# Design review: a minibinder against an archaeal OB domain-containing protein

The binder covered a surface made of the target's N-terminal segment, a set of strands bearing several arginines, and a C-terminal loop and helix with exposed hydrophobic side chains. The target was an OB domain-containing protein from a Candidatus Aenigmatarchaeota archaeon, and the sequence used may represent one domain of it.

Target sequence: MAGFKTEPSVWRRVSEINPNLDTRVRILGKIIDPQEGFFVMDDGSGNITVSYSDESPKPEELKQGLLVRVIGFVIPSEPIELQAEIIHDMSKLNTKYLDILRS

Starting minibinder, 82 residues: GITVTFKIDDAEITQDGDTVTITGKDENDKEVSIIVKEDEVEVTDSNGKISTLKIKSKEAVLKKILRAFRKSNKLVVTIVIN

The predicted pose of the binder on its target:
Amino acid sequence: MAGFKTEPSVWRRVSEINPNLDTRVRILGKIIDPQEGFFVMDDGSGNITVSYSDESPKPEELKQGLLVRVIGFVIPSEPIELQAEIIHDMSKLNTKYLDILRS
Amino acid sequence: GITVTFKIDDAEITQDGDTVTITGKDENDKEVSIIVKEDEVEVTDSNGKISTLKIKSKEAVLKKILRAFRKSNKLVVTIVIN
Repeated sequence: MAGFKTEPSVWRRVSEINPNLDTRVRILGKIIDPQEGFFVMDDGSGNITVSYSDESPKPEELKQGLLVRVIGFVIPSEPIELQAEIIHDMSKLNTKYLDILRS
Repeated sequence: GITVTFKIDDAEITQDGDTVTITGKDENDKEVSIIVKEDEVEVTDSNGKISTLKIKSKEAVLKKILRAFRKSNKLVVTIVIN
């Protein structure tokens, strides 16, 4: 671990996440069910539960409808979940630019 | 052209009005940024050097930057100025 650079996440749609191969992913979607310490998000391909801690860099408010980019570790549960490392607020970026990130 | 390297997972893209800002860190955790406006780009490199470059198309520059964010295991952003 010391002296190695952290491997970057892999961009995925929720439906594409392979818990046997993917360790660390980045997902872009909307919060549909915010809760204390976790939320459900939807990226159009599926829903996934994302847990987070106070230590995770995140927006001040994680509300329903917020567009977020999540970098997280895949938890190979049934159904699969993510443990968020970083959550970025993407709500102010014009959708035409967001489409480039998705394609 | 000018090249700025971002660690993809630390990079944040924000927009305020017509200005799109990319901030983050390079592989040595030095702060870097790109500010894209209608007719210019301001780049702050890992040494804190600020360069301002005239551009003809904000859309073309942003398209190249955003595609680099998607394609790479690390981010290398090249901005080509005519």

All structures and outcomes came from computation, and none was measured in an experiment. A script chose the mutations and made each candidate from the working design, meaning the best design up to that point. Target residues are identified as such throughout, and all others belong to the binder.

## Candidate 1: L75F

L75 sat in a binder loop and had no lasting contact with the target. With L75F in place, predicted binding rose, and this candidate became the working design.

F75 lay against target E7 and P8, while elsewhere Q15 gained contact with target Y97. The larger, flat side chain probably reached a surface that leucine could not cover, and proline rings are common partners for aromatic faces.

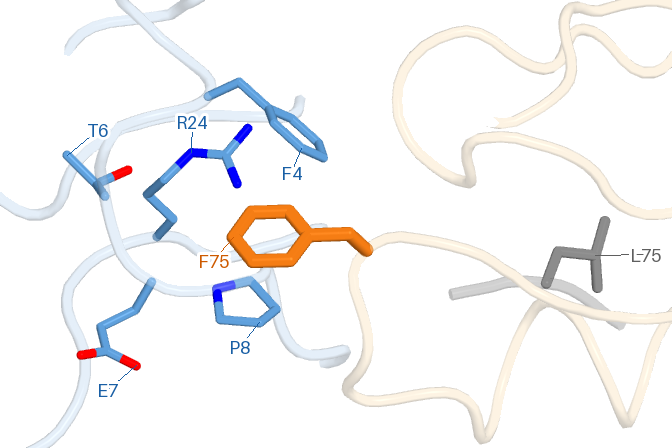
L75F near target T6, E7 and P8, with the old binder laid onto the new pose, the old side chain in gray, the new one in orange and target residues in blue. Here and below, any dashes link polar atoms that lie close in one sampled model; only those that persist from model to model count as bonds in the text.

## Candidate 2: D9E

The loop residue D9 made a hydrogen bond to target S9 and a salt bridge to target R24, touched target I71, and sat near the like-charged target E85. In the model, D9E rendered the binder less sticky toward the target, and it was dropped.

E9 formed salt bridges with target K5 and R24 and touched target I86, still close to target E85. It gave up target S9 and I71, and I8 lost its backbone hydrogen bond to target R69. The extra methylene apparently displaced the carboxylate from a snug site, a cost the added salt bridge did not repay.

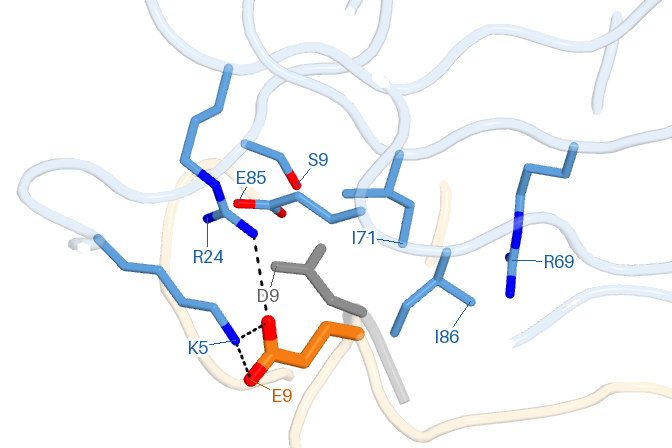
D9E among target K5, S9, R24, E85 and I86.

## Candidate 3: I8V and V76Y

I8, in the same loop, rested on target R26 and made a backbone hydrogen bond to target R69. V76, on a strand, had no persistent target contact. Following I8V and V76Y, the target was predicted to be bound better than by the working design, and both mutations were carried forward.

V8 still touched target R26 but lacked the backbone bond, Y76 found no steady partner, and R70 stopped packing against target S103. These contacts did not explain the gain, and neither mutation could be credited alone.

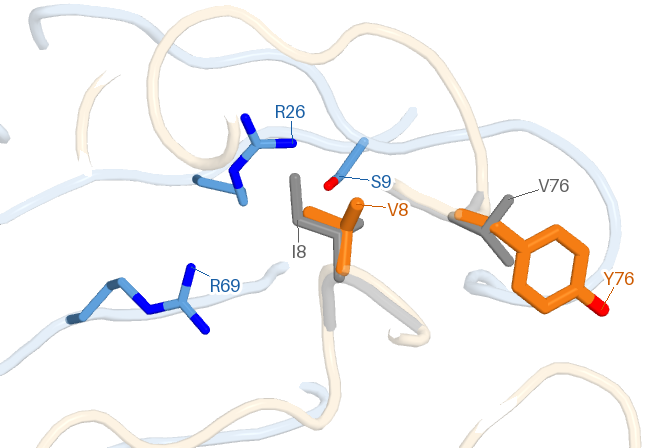
I8V and V76Y, shown with target S9, R26 and R69.

## Candidate 4: E12P

E12 lay on the binder's second strand, against target H88. Put simply, E12P was predicted to make the binder stick about as tightly as before, and the working design kept E12.

P12 preserved that contact, and D10 gained one with target I86. Because proline has neither a charge nor a backbone NH, the result suggested that neither was essential here.

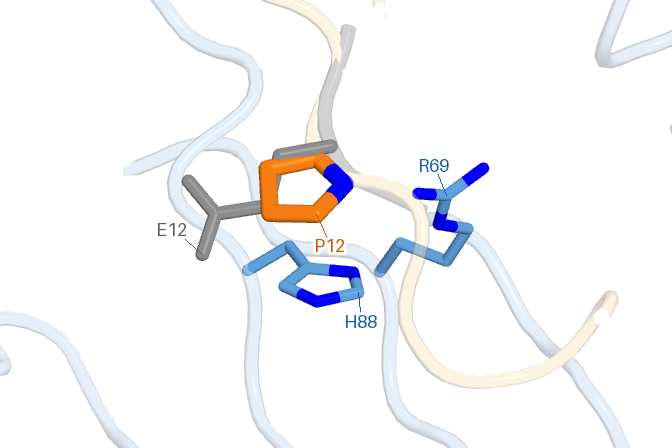
E12P beside target R69 and H88.

## Candidate 5: Q15Y and F75Y

Q15, on the second strand, touched target L93 and hydrogen-bonded to the backbone of target N94. F75 now covered target K5, E7 and P8. The prediction for the pair was strongly affinity-reducing, and both were discarded.

Y15 lay across target K92, L93 and N94 without the hydrogen bond. Y75 kept target E7 and P8 and bonded to the backbone of target T6. Elsewhere, I13, V20 and L66 lost contact with target L93, Y97 and I100, respectively. A bulky ring at position 15 may have loosened this hydrophobic packing, although the two mutations were not separated.

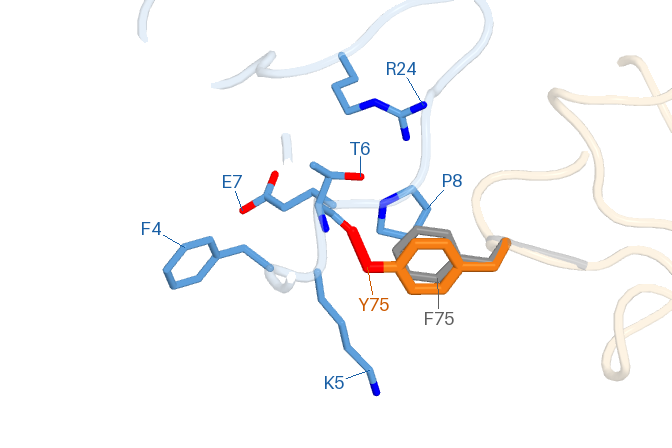
F75Y alongside target K5, T6, E7 and P8.

## Candidate 6: D9E and N73T

D9 still engaged target S9, R24 and I71, while the loop residue N73 only grazed target P8, S9 and V10. With D9E and N73T in place, computed binding fell, leaving the working design unchanged.

T73 settled against target V10. E9 paired with target K5 and R24 and touched target I71 and I86, but again lost the hydrogen bond to target S9. Since D9E had also been unfavorable alone, it was the likelier cause.

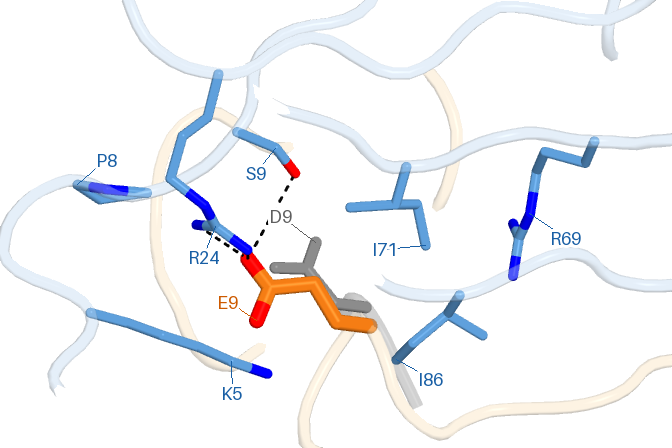
D9E with target K5, S9, R24, I71 and I86.

## Candidate 7: V8A and D9N

V8 leaned on target R26, and D9 held its hydrogen bond to target S9 and its salt bridge to target R24. Together, V8A and D9N rendered the modelled binder about as sticky as before, and they were not adopted.

A8 had no stable contact. N9 kept target S9 and I71, losing both the salt bridge and the like-charge encounter with target E85. Those two changes may have offset each other, which would make length and hydrogen bonding more important than charge at position 9.

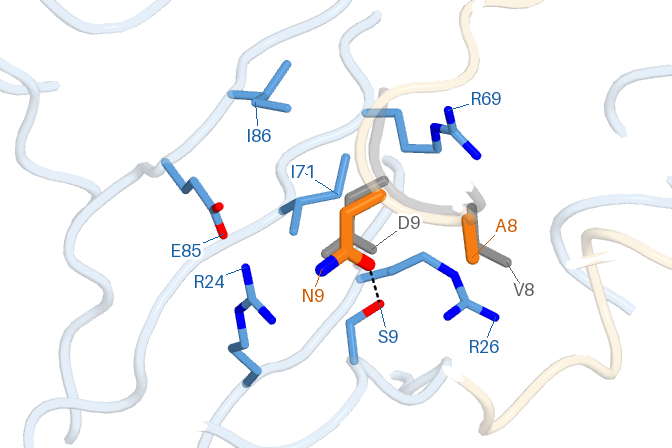
V8A and D9N near target S9, R24, R26, I71 and E85.

## Candidate 8: V8Y

The sole partner of V8 was target R26. Following V8Y, the target was expected to be bound less well than by the working design, so valine stayed.

Y8 hydrogen-bonded to target R26 and lay against both it and target I71. The added contacts did not account for the decline, though fitting a large ring here may have strained the loop.

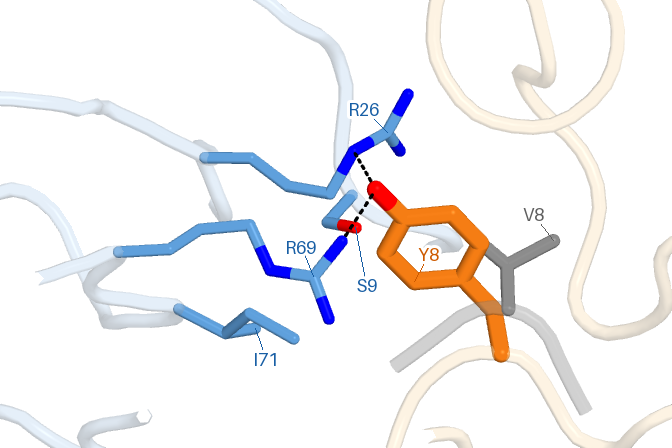
V8Y next to target R26, R69 and I71.

## Candidate 9: K63L and R70K

Both positions lay on the binder's helix. K63 touched target I100. R70 rested on target W11 and L101, made hydrogen bonds involving backbone atoms with target R26 and L101, and sat near the like-charged target R13. In short, the pair was predicted to make the binder stick less tightly, and it was set aside.

L63 still met target I100. K70 kept arginine's packing and hydrogen bonds and added bonds to the backbone of target I100 and S103. The contacts offered no clear explanation. Arginine's flat guanidinium group might suit the tryptophan better, but K63L could equally have been responsible.

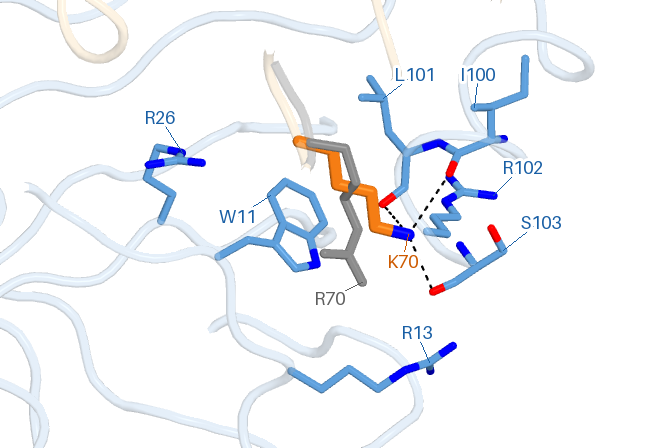
R70K among target W11, R26, I100, L101 and S103.

## Candidate 10: R70Q and Y76L

R70 spanned target W11 and L101, whereas Y76 had no regular partner on the target. The computed effect of R70Q with Y76L was affinity-reducing, and neither was kept.

Q70 retained the packing and hydrogen bonds without placing a positive charge near target R13. L76 made no lasting contact, and V20 lost target Y97. Glutamine may have covered less surface than arginine, or Y76 may have supported the interface indirectly.

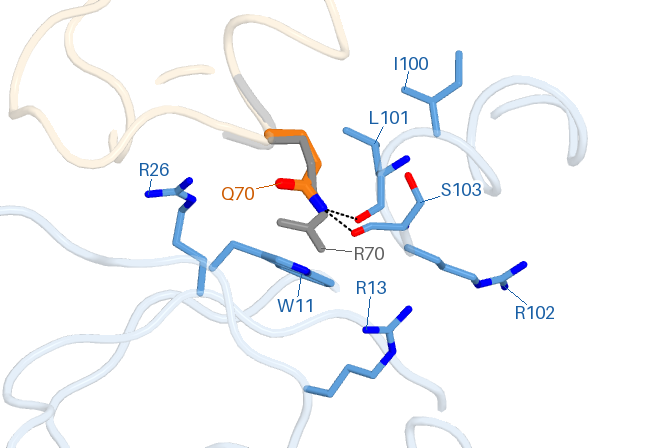
R70Q with target W11, R13, R26 and L101.

## Candidate 11: E12D and K58P

E12 touched target H88, and K58, early in the helix, only brushed target Y97. With E12D and K58P in place, predicted binding rose, and the candidate became the working design.

D12 stayed on target H88, and P58 had no steady contact. Along the helix, K63 gained target Y97 and R67 gained target I100, while R70 lost its bond to the backbone of target L101. Proline often suits a helix's first turn and may have adjusted how this one sat, but its effect was not isolated from that of E12D.

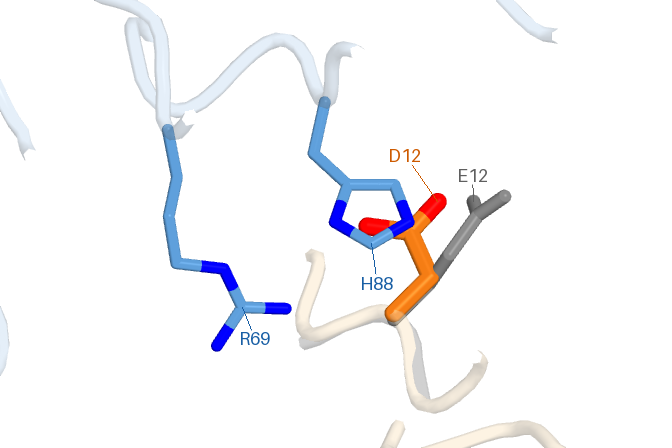
E12D beside target R69 and H88.

## Candidate 12: S72W

S72, in the loop after the helix, made a backbone hydrogen bond to target R26. In the model, S72W rendered the binder far less sticky, and serine was retained.

W72 kept the same bond and gained nothing, so the contacts left the large drop unexplained. The loop may have lacked room for an indole ring.

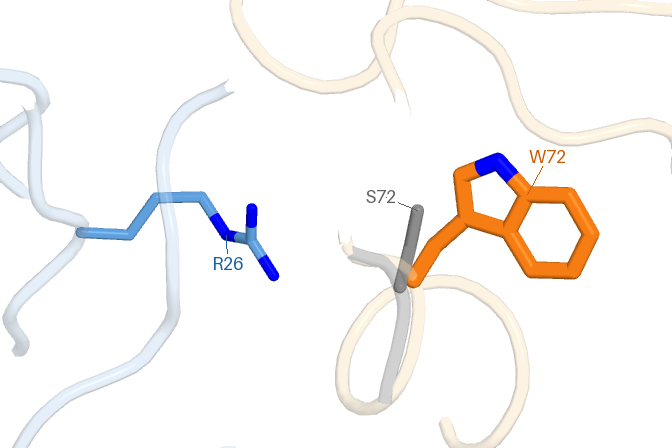
S72W next to target R26.

## Candidate 13: Q15L and E59T

Q15 touched target L93 and bonded to the backbone of target N94. On the helix, E59 formed a salt bridge with target K96, and both hydrogen-bonded to and lay against target Y97. Following Q15L and E59T, the target was predicted to be bound far worse than by the working design, which stayed as it was.

L15 touched only target K92. T59 hydrogen-bonded to target K96 and Y97 but could not form the salt bridge. D12, I13 and V20 lost target H88, L101 and L93, respectively. The losses lay along the binder's strands, pointing tentatively to position 15.

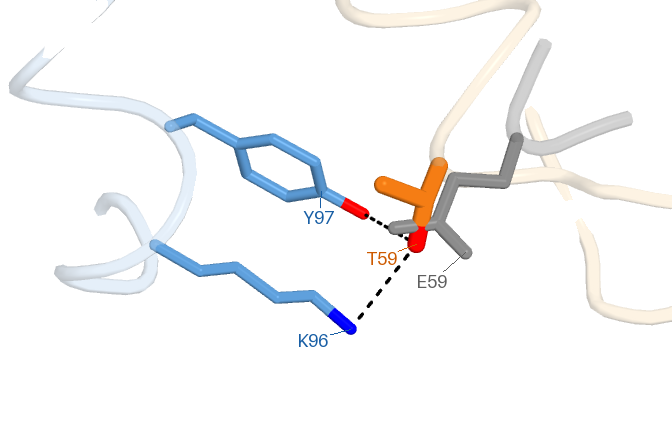
E59T facing target K96 and Y97.

## Candidate 14: Q15L

This candidate changed only Q15, the partner of target L93 and N94. Put simply, Q15L made the modelled binder stick far less tightly, and it was rejected.

L15 again met only target K92. I13 lost target L101, and V20 lost target L93 and Y97. Regained backbone bonds, between V8 and target R69 and between R70 and target L101, did not compensate. Q15L alone was thus enough for a large loss. Both leucine and tyrosine gave up the bond to target N94, suggesting that glutamine's amide held the strands against the hydrophobic patch.

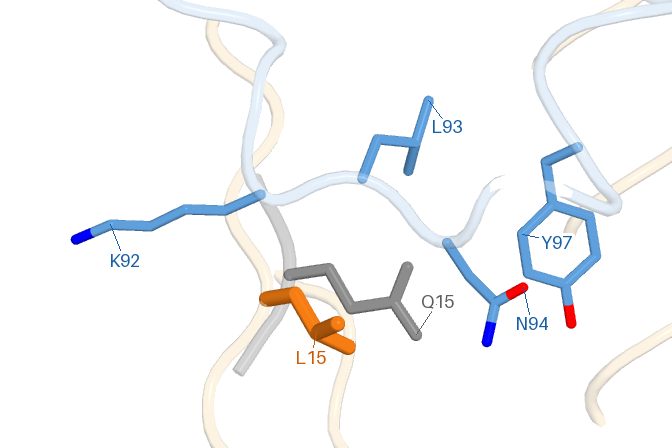
Q15L near target K92, L93, N94 and Y97.

## Candidate 15: L66F and K74Q

L66 projected from the helix onto target Y97, I100 and L101, while the loop residue K74 made only glancing contact with target P8. The pair was predicted to be strongly affinity-reducing and was not carried forward.

Q74 remained marginal, and F66 added target L93 to leucine's partners. V8 and D9 gained backbone bonds to target R69 and H88, respectively, and I13 traded target L101 for target M90. However, D12 lost target H88, and E59 lost its hydrogen bond to target Y97. This broad rearrangement suggested that phenylalanine overfilled the site, although L66F was not tried alone.

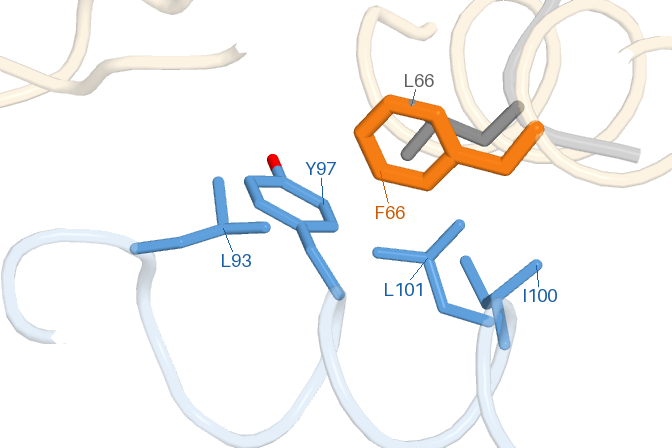
L66F among target L93, Y97, I100 and L101.

## Candidate 16: E59Q

E59 held target K96 by a salt bridge and target Y97 by packing and a hydrogen bond. With E59Q in place, predicted binding stayed about level, and the working design kept glutamate.

Q59 scarcely reached target Y97, while V8 regained its backbone bond to target R69. The lost polar contacts may have been worth little, as is common where water competes for them, or the regained bond may have compensated.

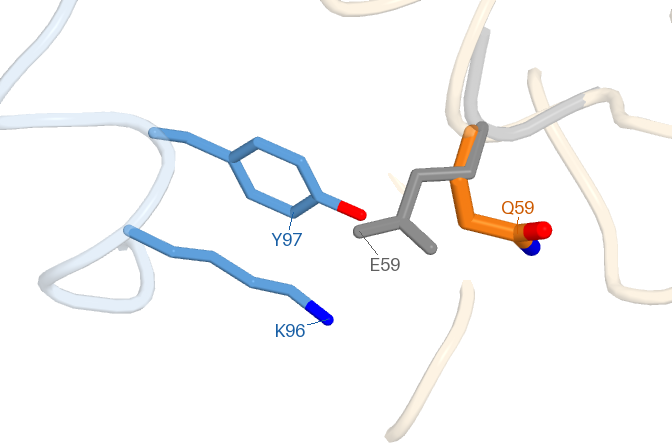
E59Q facing target K96 and Y97.

## The final design: I8V, E12D, K58P, L75F and V76Y

Candidate 11 was the best design overall. It was predicted to bind far better than the starting design, and its interface was modelled with confidence.

Final sequence: GITVTFKVDDADITQDGDTVTITGKDENDKEVSIIVKEDEVEVTDSNGKISTLKIKSPEAVLKKILRAFRKSNKFYVTIVIN

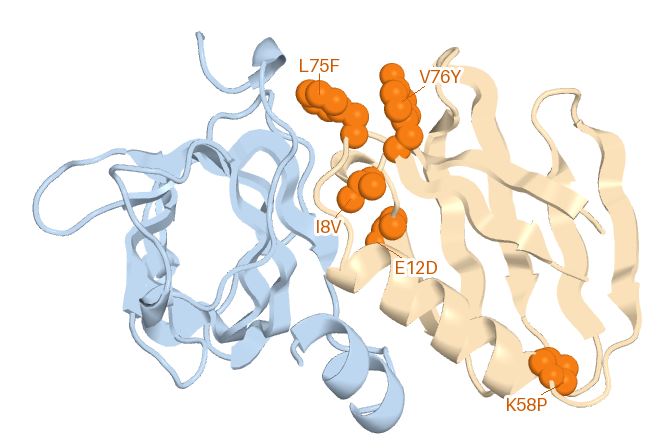
The whole final complex, with the target in pale blue, the binder in pale orange and the side chains that differ from the start as orange spheres.

## What this target wants from a binder

The predictions favored close packing over target L93, Y97, I100 and L101, supplied by the aliphatic I13, V20, L62 and L66 and flanked by K63 and R67. Beside this patch they favored glutamine at position 15, bonded to the backbone of target N94. Every candidate that replaced it fared far worse.

At the target's N-terminal segment, phenylalanine at position 75 gave the only gain traceable to a single mutation. Position 9 appeared to suit a short polar side chain able to bond to target S9, and position 8 a modest aliphatic one. Arginine remained the preferred residue at position 70, against target W11 and L101, though its replacements were tried only in pairs. Backbone hydrogen bonds tied A11 to target R69, and F69, R70 and S72 to target R26. Position 12 tolerated proline and position 59 glutamine, while V8 with Y76, and D12 with P58, were favored only as pairs.

The predictions argued against glutamate at position 9, tyrosine at 8, leucine at 15 and tryptophan at 72, and less certainly against aromatic rings at 15 and 66. Added bulk helped where it reached uncovered target surface, but at positions already in contact, the predictions generally favored preserving the fit over adding interactions.